# Nanobody variants against a DUF3515 family protein

The target is a DUF3515 family protein from Frigoribacterium.

Target sequence: MVPAADANSVECAQVTVHLPDSIGETETRRETDAQATGAWGEPTTVLLRCGATEPGPTDLPCYTIQGVDWIVDSPENDPQSAILTTYGRSPAVEVIFSTTKLTGANVMEDLADAVGYLPTNGRACTSTEDLP

Starting nanobody, numbered sequentially along the chain: QVQLVESGGGLVQVGGSLRLSCVVSGSVSDRALLGWYRQAPGKRREMVADIASDGSATYAGSVKGRFTISRDNAKKTSYLQMNNVKPEDTGVYYCRLMYLFEYWGQGTQVTVSS

Backbone model:
């Protein structure tokens, strides 16, 4: 796992200290070799790095879960994963997770407390469009 | 809102075949995992099969080789082809959709008679 550019920040240290022991009640946290990172599941189903750059203007979906805004992206070369990036916080957290093992809601809800330590930057999802 | 509607359940004789369909309505990603679960009376709901957007399928051991899951993203439909059915396949079959959120259908009854 490669650390993000701002992984050494005080804000990312707060995120790392508060990362949950599990995601979705089934995916147990594992040790990582890089600062401000997290990994869950065996084999790995969730990878997190803090210190990433917030996405620029985009048409990608934006969701608010427990007071944290996230941009959802789907990598073309891996149809069984999705990428979540915090929006409206600097530095940002980027998460890649298995869509065959977890819902995005599992991931966003369980990470909300930890990523909530990241300072907000005045941007927000302009409308919350949750799928029912 | 997302809704899942199963169809195709009914009575089938041991060794016979049945095809279940699940139609998804609403705005959902084609990248969602589609699946089928079943529940026999007095038992927990158990996974039967699921299929990812790229066609990769996973099966419960008890149905592998007999059941086939498929999907048609254009029709927002998943199918469960049940061949060589056994009495233990009796139960209510639910379709499931999973991506950002999880959704379930109301279920369709399958009864295998000897």
């Amino acid at each position: 796992m490669v650390p993000a550019a701002d992984a050494n920040s005080v804000e990312c240290a707060q995120v790392t200290v508060h990362l949950p022991d599990s995601i979705g009640e089934t995916e147990t946290r594992r040790e990582t070799d890089a600062q401000a990172t997290g990994a869950w599941g065996e084999p790995t189903t969730v990878l997190l790095r803090c210190g990433a750059t917030e996405p620029g203007p985009t048409d990608l979906p934006c969701y608010t879960i427990q007071g944290v805004d996230w941009i959802v992206d789907s990598p073309e070369n891996d149809p069984q994963s999705a990428i979540l990036t915090t929006y409206g916080r600097s530095p940002a957290v980027e998460v890649i997770f298995s869509t065959t093992k977890l819902t995005g809601a599992n991931v966003m809800e369980d990470l909300a407390d930890a990523v909530g330590y990241l300072p907000t930057n005045g941007r927000a999802c302009t409308s919350t469009e949750d799928l029912p | 809102q997302v809704q899942l509607v199963e169809s195709g359940g009914g009575l089938v004789q041991v060794g016979g075949s049945l095809r279940l369909s699940c139609v998804v309505s609403g705005s959902v990603s084609d990248r969602a995992l589609l699946g089928w679960y079943r529940q026999a009376p007095g038992k927990r709901r158990e996974m039967v099969a699921d299929i990812a957007s790229d066609g990769s399928a996973t099966y419960a051991g008890s149905v592998k080789g007999r059941f086939t899951i498929s999907r048609d993203n254009a029709k927002k439909t998943s199918y469960l082809q049940m061949n060589n059915v056994k009495p233990e396949d009796t139960g209510v079959y639910y379709c499931r959709l999973m991506y950002l959120f999880e959704y379930w259908g109301q279920g369709t009854q399958v009864t295998v008679s000897s």

All structures and binding outcomes here are computed predictions, untested by experiment.

## Arg31→Tyr/Leu33→Asn

In the binder's CDR1, Arg31 lies against target Ser74 and hydrogen-bonds to the backbone of target Pro75 and Asp78, while Leu33 rests on target Thr100. Does replacing both weaken binding relative to the parent sequence, the best design so far?

Yes, predicted binding drops sharply. The variant cannot be placed reliably on the target, and either replacement could be responsible.

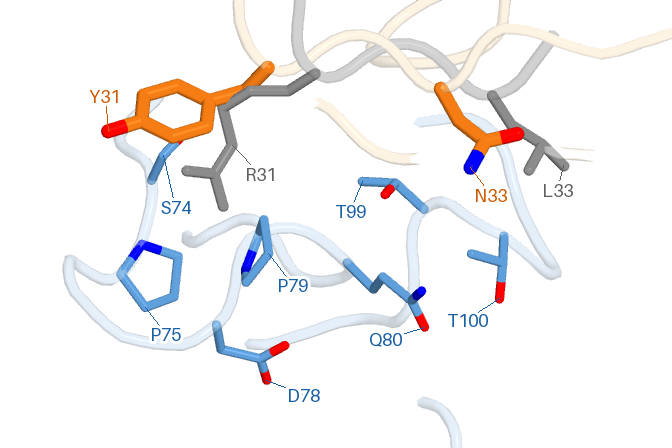
Arg31→Tyr/Leu33→Asn near target Ser74, Pro75, Asp78 and Thr100, with old side chains gray, new ones orange and target residues blue. Throughout, dashed lines are the polar contacts of just the one model drawn; the discussion ignores those that don't recur across predictions.

## Leu33→Tyr

Binder Leu33 makes a nonpolar contact with target Thr100. Would tyrosine here be expected to raise or lower binding?

Lower it, most likely by a lot. No dependable complex emerges; the long, rigid ring may not fit where leucine meets this loop.

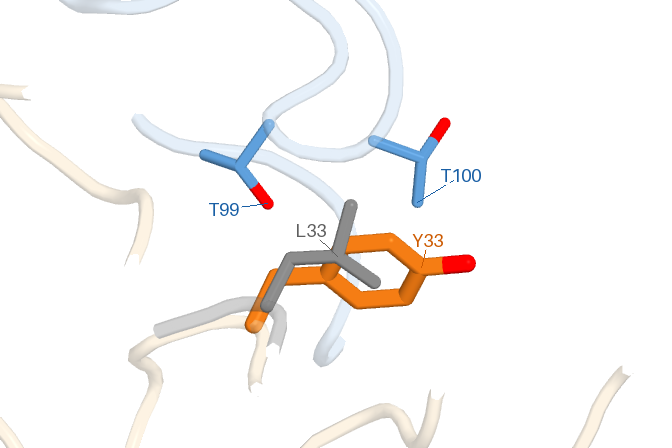
Leu33→Tyr beside target Thr99 and Thr100.

## Arg31→Tyr

Binder Arg31 donates hydrogen bonds to the target's Pro75 and Asp78 backbone. Does tyrosine, on its own, make the nanobody bind better?

No, it is predicted to bind far worse, with no clear docking position. A single hydroxyl probably cannot stand in for arginine's several donors.

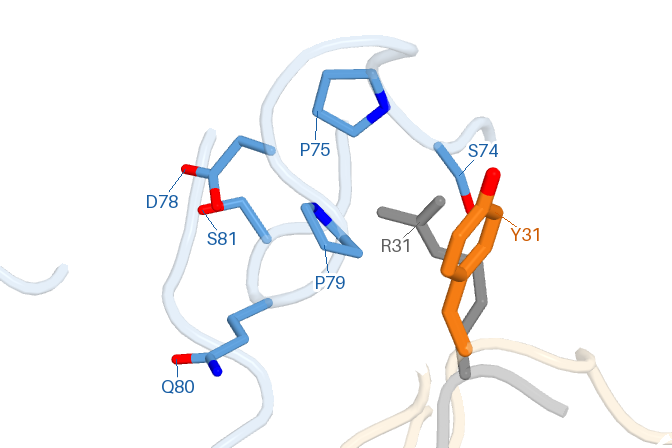
Arg31→Tyr beside target Ser74, Pro75 and Asp78.

## Arg31→Asn

Asparagine is another hydrogen-bond donor. Does putting it in place of binder Arg31, against the target's Ser74–Asp78 loop, weaken binding?

Yes, severely, according to the prediction. Its placement is uncertain, but the short amide plausibly cannot reach the same backbone oxygens.

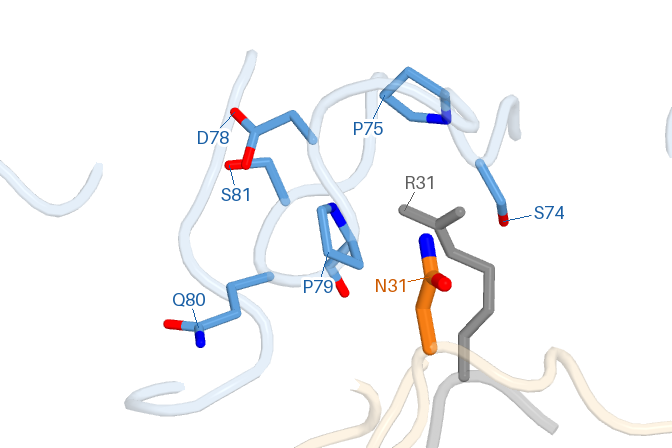
Arg31→Asn beside target Ser74, Pro75 and Asp78.

## Ala52→Pro

Ala52, in the binder's CDR2, sits against target Gln80. Should proline raise or lower binding?

Neither; predicted binding is about the same. Proline keeps the Gln80 contact, suggesting that either compact, nonpolar residue will serve. Alanine stays in the parent sequence.

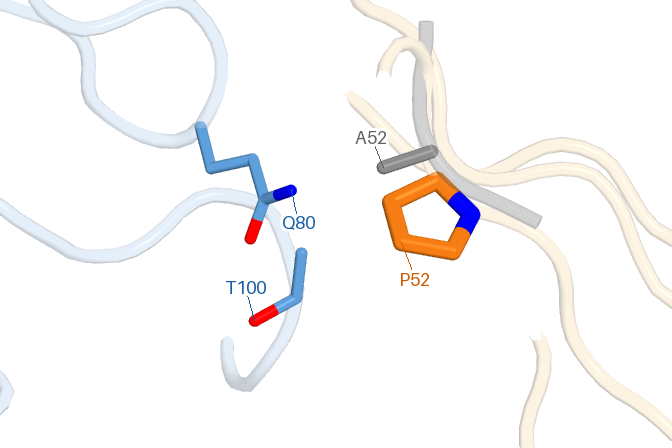
Ala52→Pro with target Gln80 and Thr100.

## Ser27→Leu/Leu33→Ser

In the binder's CDR1, Ser27 has no lasting target contact, whereas Leu33 meets target Thr100. Does this pair of replacements improve binding?

No, computed binding is much weaker, and the complex is poorly defined. Losing leucine's nonpolar surface may be the cause, though Ser27→Leu could contribute.

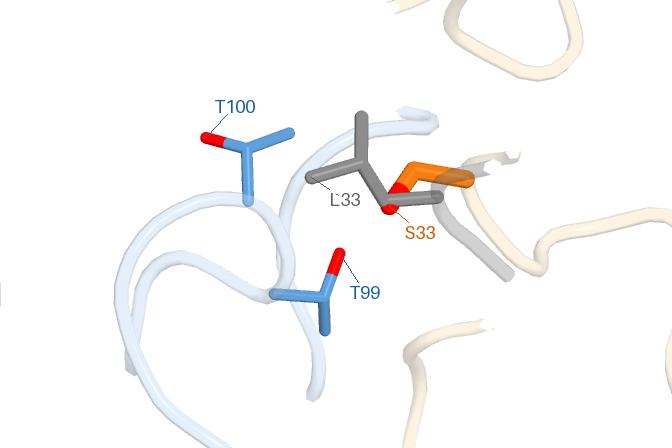
Leu33→Ser beside target Thr99 and Thr100.

## Ser53→Asn/Phe101→Asp

Binder Ser53, in CDR2, only grazes target Pro79. Binder Phe101, in CDR3, nestles against target Tyr63, Ala105 and Leu131. Do these replacements weaken binding?

Yes, a large loss is predicted, with no trustworthy arrangement of the two proteins. A charge on that hydrophobic patch is the likelier culprit, but the two effects cannot be separated.

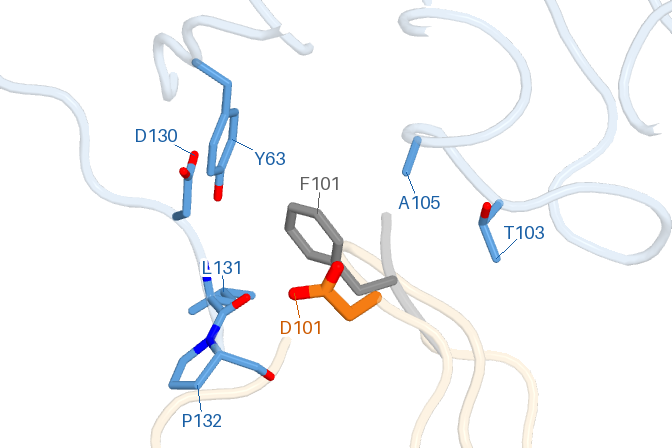
Phe101→Asp, with the variant laid onto the earlier design's pose, near target Tyr63, Ala105 and Leu131.

## Ser27→Leu/Arg31→Tyr

Binder Ser27 makes no consistent contact, and Arg31 holds the target's Ser74–Asp78 loop. Would replacing them together be expected to raise or lower binding?

Lower it greatly, in all likelihood. The docking is unresolved, as with Arg31→Tyr alone, so leucine at 27 offers no apparent rescue.

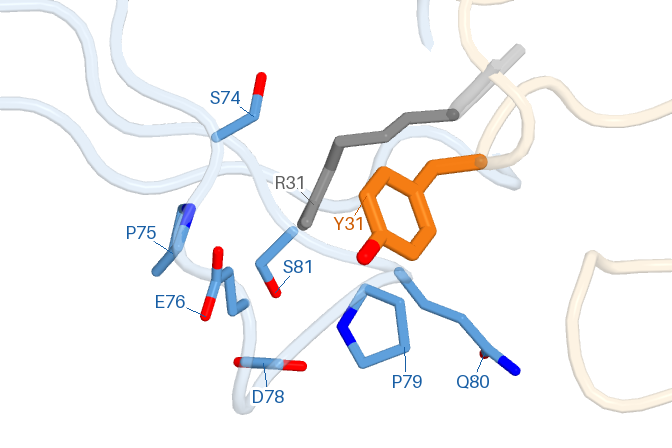
Arg31→Tyr near target Ser74, Pro75, Glu76 and Asp78.

## Arg31→Asn/Asp54→Tyr

Binder Arg31 hydrogen-bonds to the target's Pro75 and Asp78 backbone, and Asp54, in CDR2, to target Gln80. Does this variant bind better?

No, it is expected to bind far worse, and no convincing complex forms. Arg31→Asn does that by itself, so little can be inferred about tyrosine at 54.

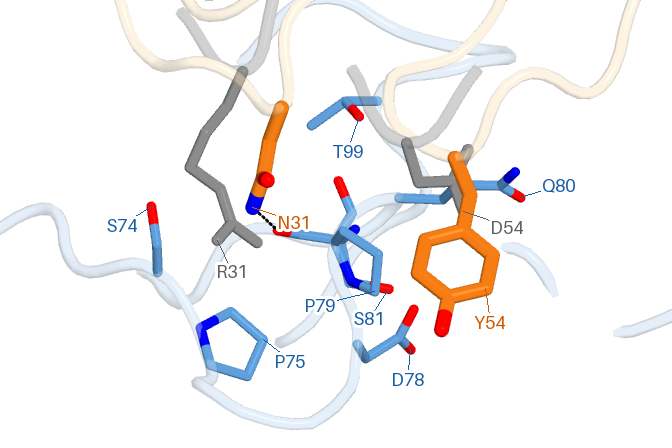
Arg31→Asn/Asp54→Tyr along target Ser74, Pro75, Asp78, Pro79 and Gln80.

## Ser56→Gln/Tyr103→Met

Binder Ser56, in CDR2, just brushes target Gln80, and binder Tyr103, in CDR3, has no persistent target contact. Does replacing both weaken binding?

Yes, predicted binding falls steeply and the nanobody's position becomes uncertain. The old contacts do not explain a loss this large.

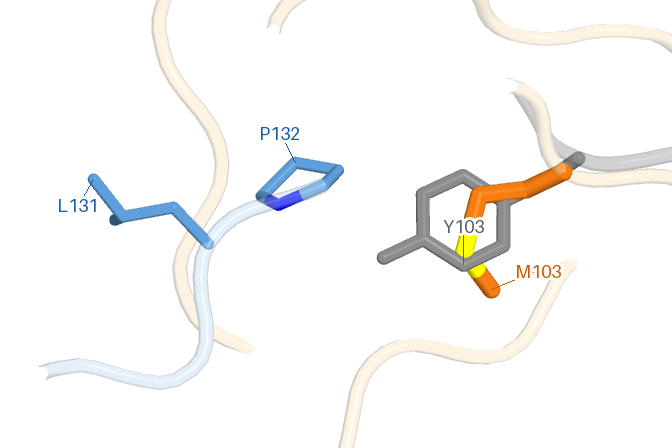
Tyr103→Met near target Leu131 and Pro132.

## Phe101→Tyr

Binder Phe101 lies against target Tyr63, Ala105 and Leu131. Should adding a hydroxyl to its ring raise or lower binding?

Lower it, most likely, though less drastically than the aspartate-bearing variant does. The modelled placement is unreliable, but both results suggest that this patch disfavors polar groups.

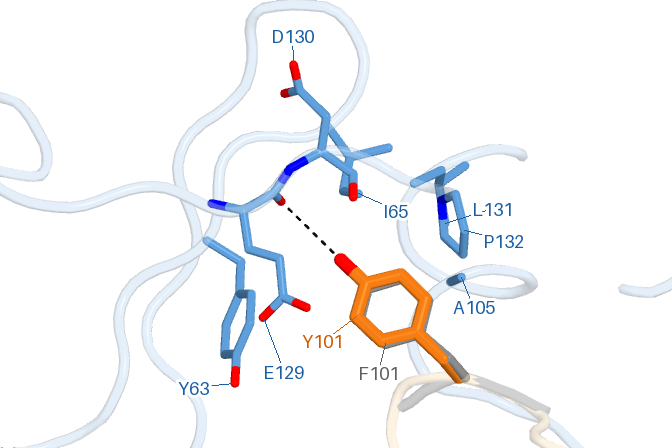
Phe101→Tyr among target Tyr63, Ile65, Ala105 and Leu131.

## Leu100→Phe

Binder Leu100, in CDR3, presses on the target's strand residues Tyr63 and Val72, and its backbone hydrogen-bonds to that of target Gly104 and Ala105, in a helix. Does phenylalanine make it bind better?

No, binding is predicted to be much worse, with no settled binding mode. The ring may be too bulky for the site, pushing the paired backbones apart.

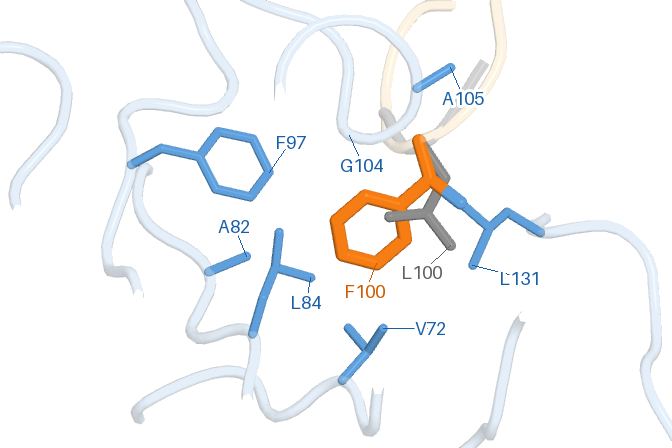
Leu100→Phe among target Val72, Ala82, Gly104 and Ala105.

## Tyr103→Phe

Binder Tyr103 does not regularly touch the target. Does removing its hydroxyl weaken binding?

No, predicted binding looks unaffected. Phenylalanine picks up a contact with target Pro132, and the hydroxyl seems dispensable. The parent sequence keeps tyrosine.

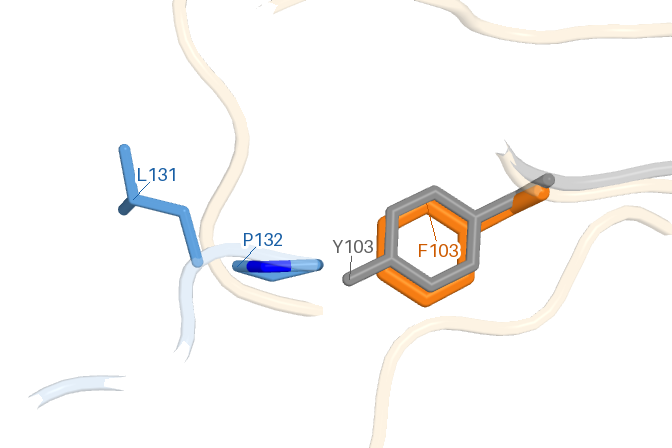
Tyr103→Phe near target Leu131 and Pro132.

## Tyr103→Lys

Would lysine in place of binder Tyr103, which lacks a stable target contact, be expected to raise or lower binding?

Lower it, probably by a wide margin; no credible complex is found. Contacts do not account for this. Since phenylalanine is tolerated and the methionine-bearing variant is not, an aromatic ring may support CDR3's shape.

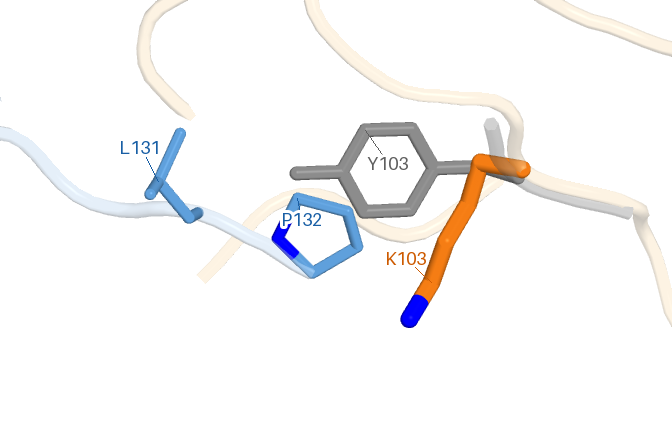
Tyr103→Lys near target Leu131 and Pro132.

## Arg31→Ser/Asp54→Leu

Binder Arg31 bonds to the target's Pro75 and Asp78 backbone, and Asp54 to target Gln80. Do serine and leucine here improve binding?

No, predicted binding is worse, though less so than in the other Arg31 variants. Ser31 hydrogen-bonds to the backbone of target Pro79 and, through its own backbone, to target Thr99, while Leu54 leans on Pro79. These contacts apparently compensate only partly for those lost.

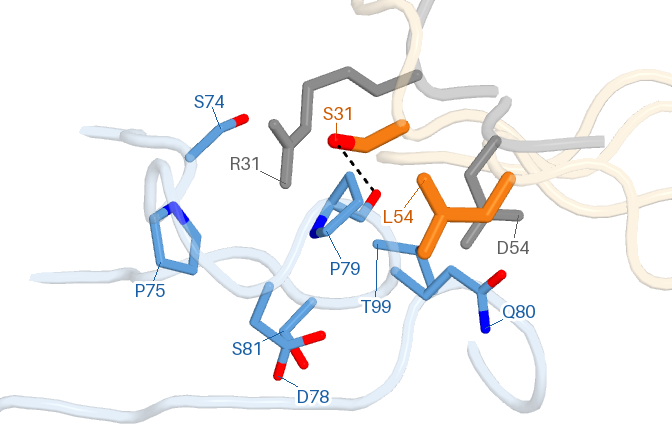
Arg31→Ser/Asp54→Leu near target Pro75, Asp78, Pro79, Gln80 and Thr99.

## Ser27→Arg/Leu100→Glu

Binder Ser27 has no regular partner on the target. Binder Leu100 contacts target Tyr63 and Val72 and pairs with the Gly104 and Ala105 backbone. Do these charged replacements weaken binding?

Yes, heavily, in the prediction, and the docking is ambiguous. Burying glutamate in a hydrophobic site is probably costly, although Ser27→Arg may share the blame.

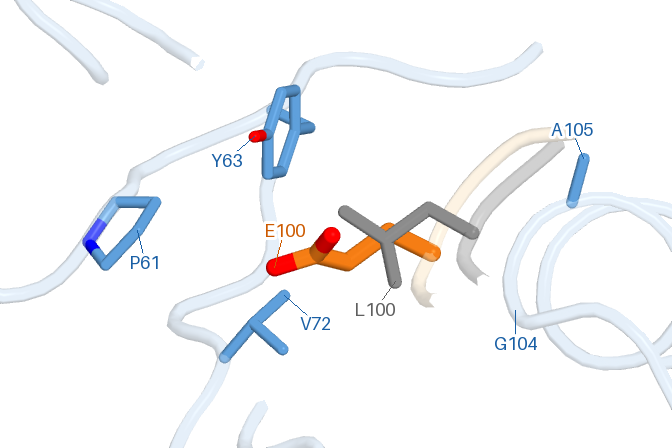
Leu100→Glu among target Tyr63, Val72, Gly104 and Ala105.

## Leu34→Met/Ser56→Thr

Binder Leu34, in CDR1, makes no sustained target contact, and Ser56 skims target Gln80. Should these replacements raise or lower binding?

Raise it, most likely, and this variant becomes the parent sequence. Met34 still has no lasting target contact and Thr56 only grazes Gln80, so contacts do not explain the gain. Either replacement might steady the binder's loops.

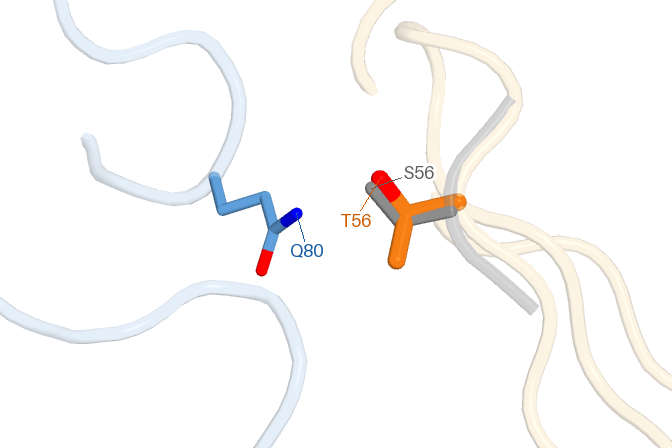
Ser56→Thr beside target Gln80.

## Leu100→Ile

In the new parent sequence, binder Leu100 sits against target Tyr63 and Val72, with backbone hydrogen bonds to target Gly104 and Ala105. Does isoleucine make it bind better?

Yes, predicted binding goes up, and the replacement is kept. Isoleucine preserves all these contacts, and binder Arg31 gains a hydrogen bond to the backbone of target Ser74. With leucine's size and nonpolar character but a branch nearer the backbone, isoleucine may fit more snugly or favor an extended main chain.

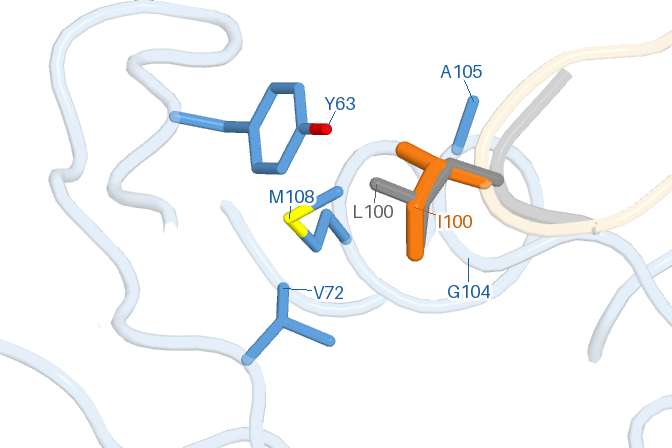
Leu100→Ile among target Tyr63, Val72, Gly104, Ala105 and Met108.

## What the target wants from a binder

The best design carries Leu34→Met/Ser56→Thr/Leu100→Ile. It is predicted to bind far better than the starting nanobody, although its modelled interface is only moderately certain.

Final sequence: QVQLVESGGGLVQVGGSLRLSCVVSGSVSDRALMGWYRQAPGKRREMVADIASDGTATYAGSVKGRFTISRDNAKKTSYLQMNNVKPEDTGVYYCRLMYIFEYWGQGTQVTVSS

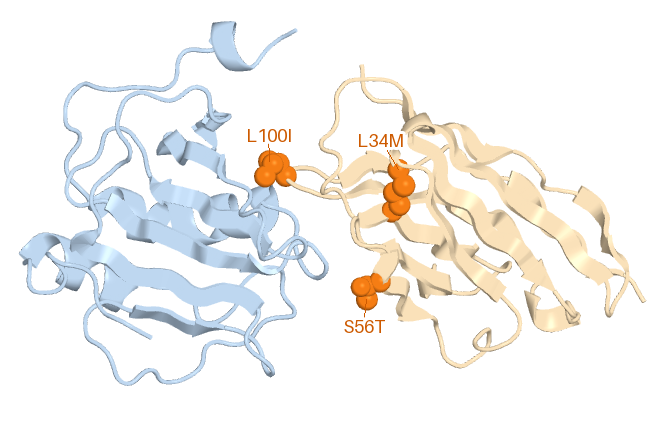
The whole final complex, with the target pale blue, the binder pale orange and side chains that differ from the start as orange spheres.

The predictions favor a hydrophobic CDR3 held by backbone hydrogen bonds to target Gly104 and Ala105. Binder position 100 suits a medium-sized aliphatic side chain, with isoleucine the best tried against target Tyr63 and Val72, and position 101 suits phenylalanine against target Tyr63 and Ala105. Binder Met98 and Tyr99 are never varied but also carry the interface: Met98 covers target Thr100 to Thr103, and Tyr99 hydrogen-bonds to target Ser74 and Gly104.

Along the target's loops, the predictions favor binder Arg31, a long donor that reaches the Ser74 and Pro75 backbone, and Leu33 against target Thr100. Around target Gln80, they accept alanine or proline at binder position 52, while binder Asp54 and Thr56 both hydrogen-bond to it in the final model. Met34 and Thr56 are supported only as a pair.

They argue against replacing binder Arg31, putting a bulky ring at 33 or 100, adding polarity at 101 and, less certainly, adding charge at 100. Position 103 appears to need an aromatic ring despite having little contact with the target.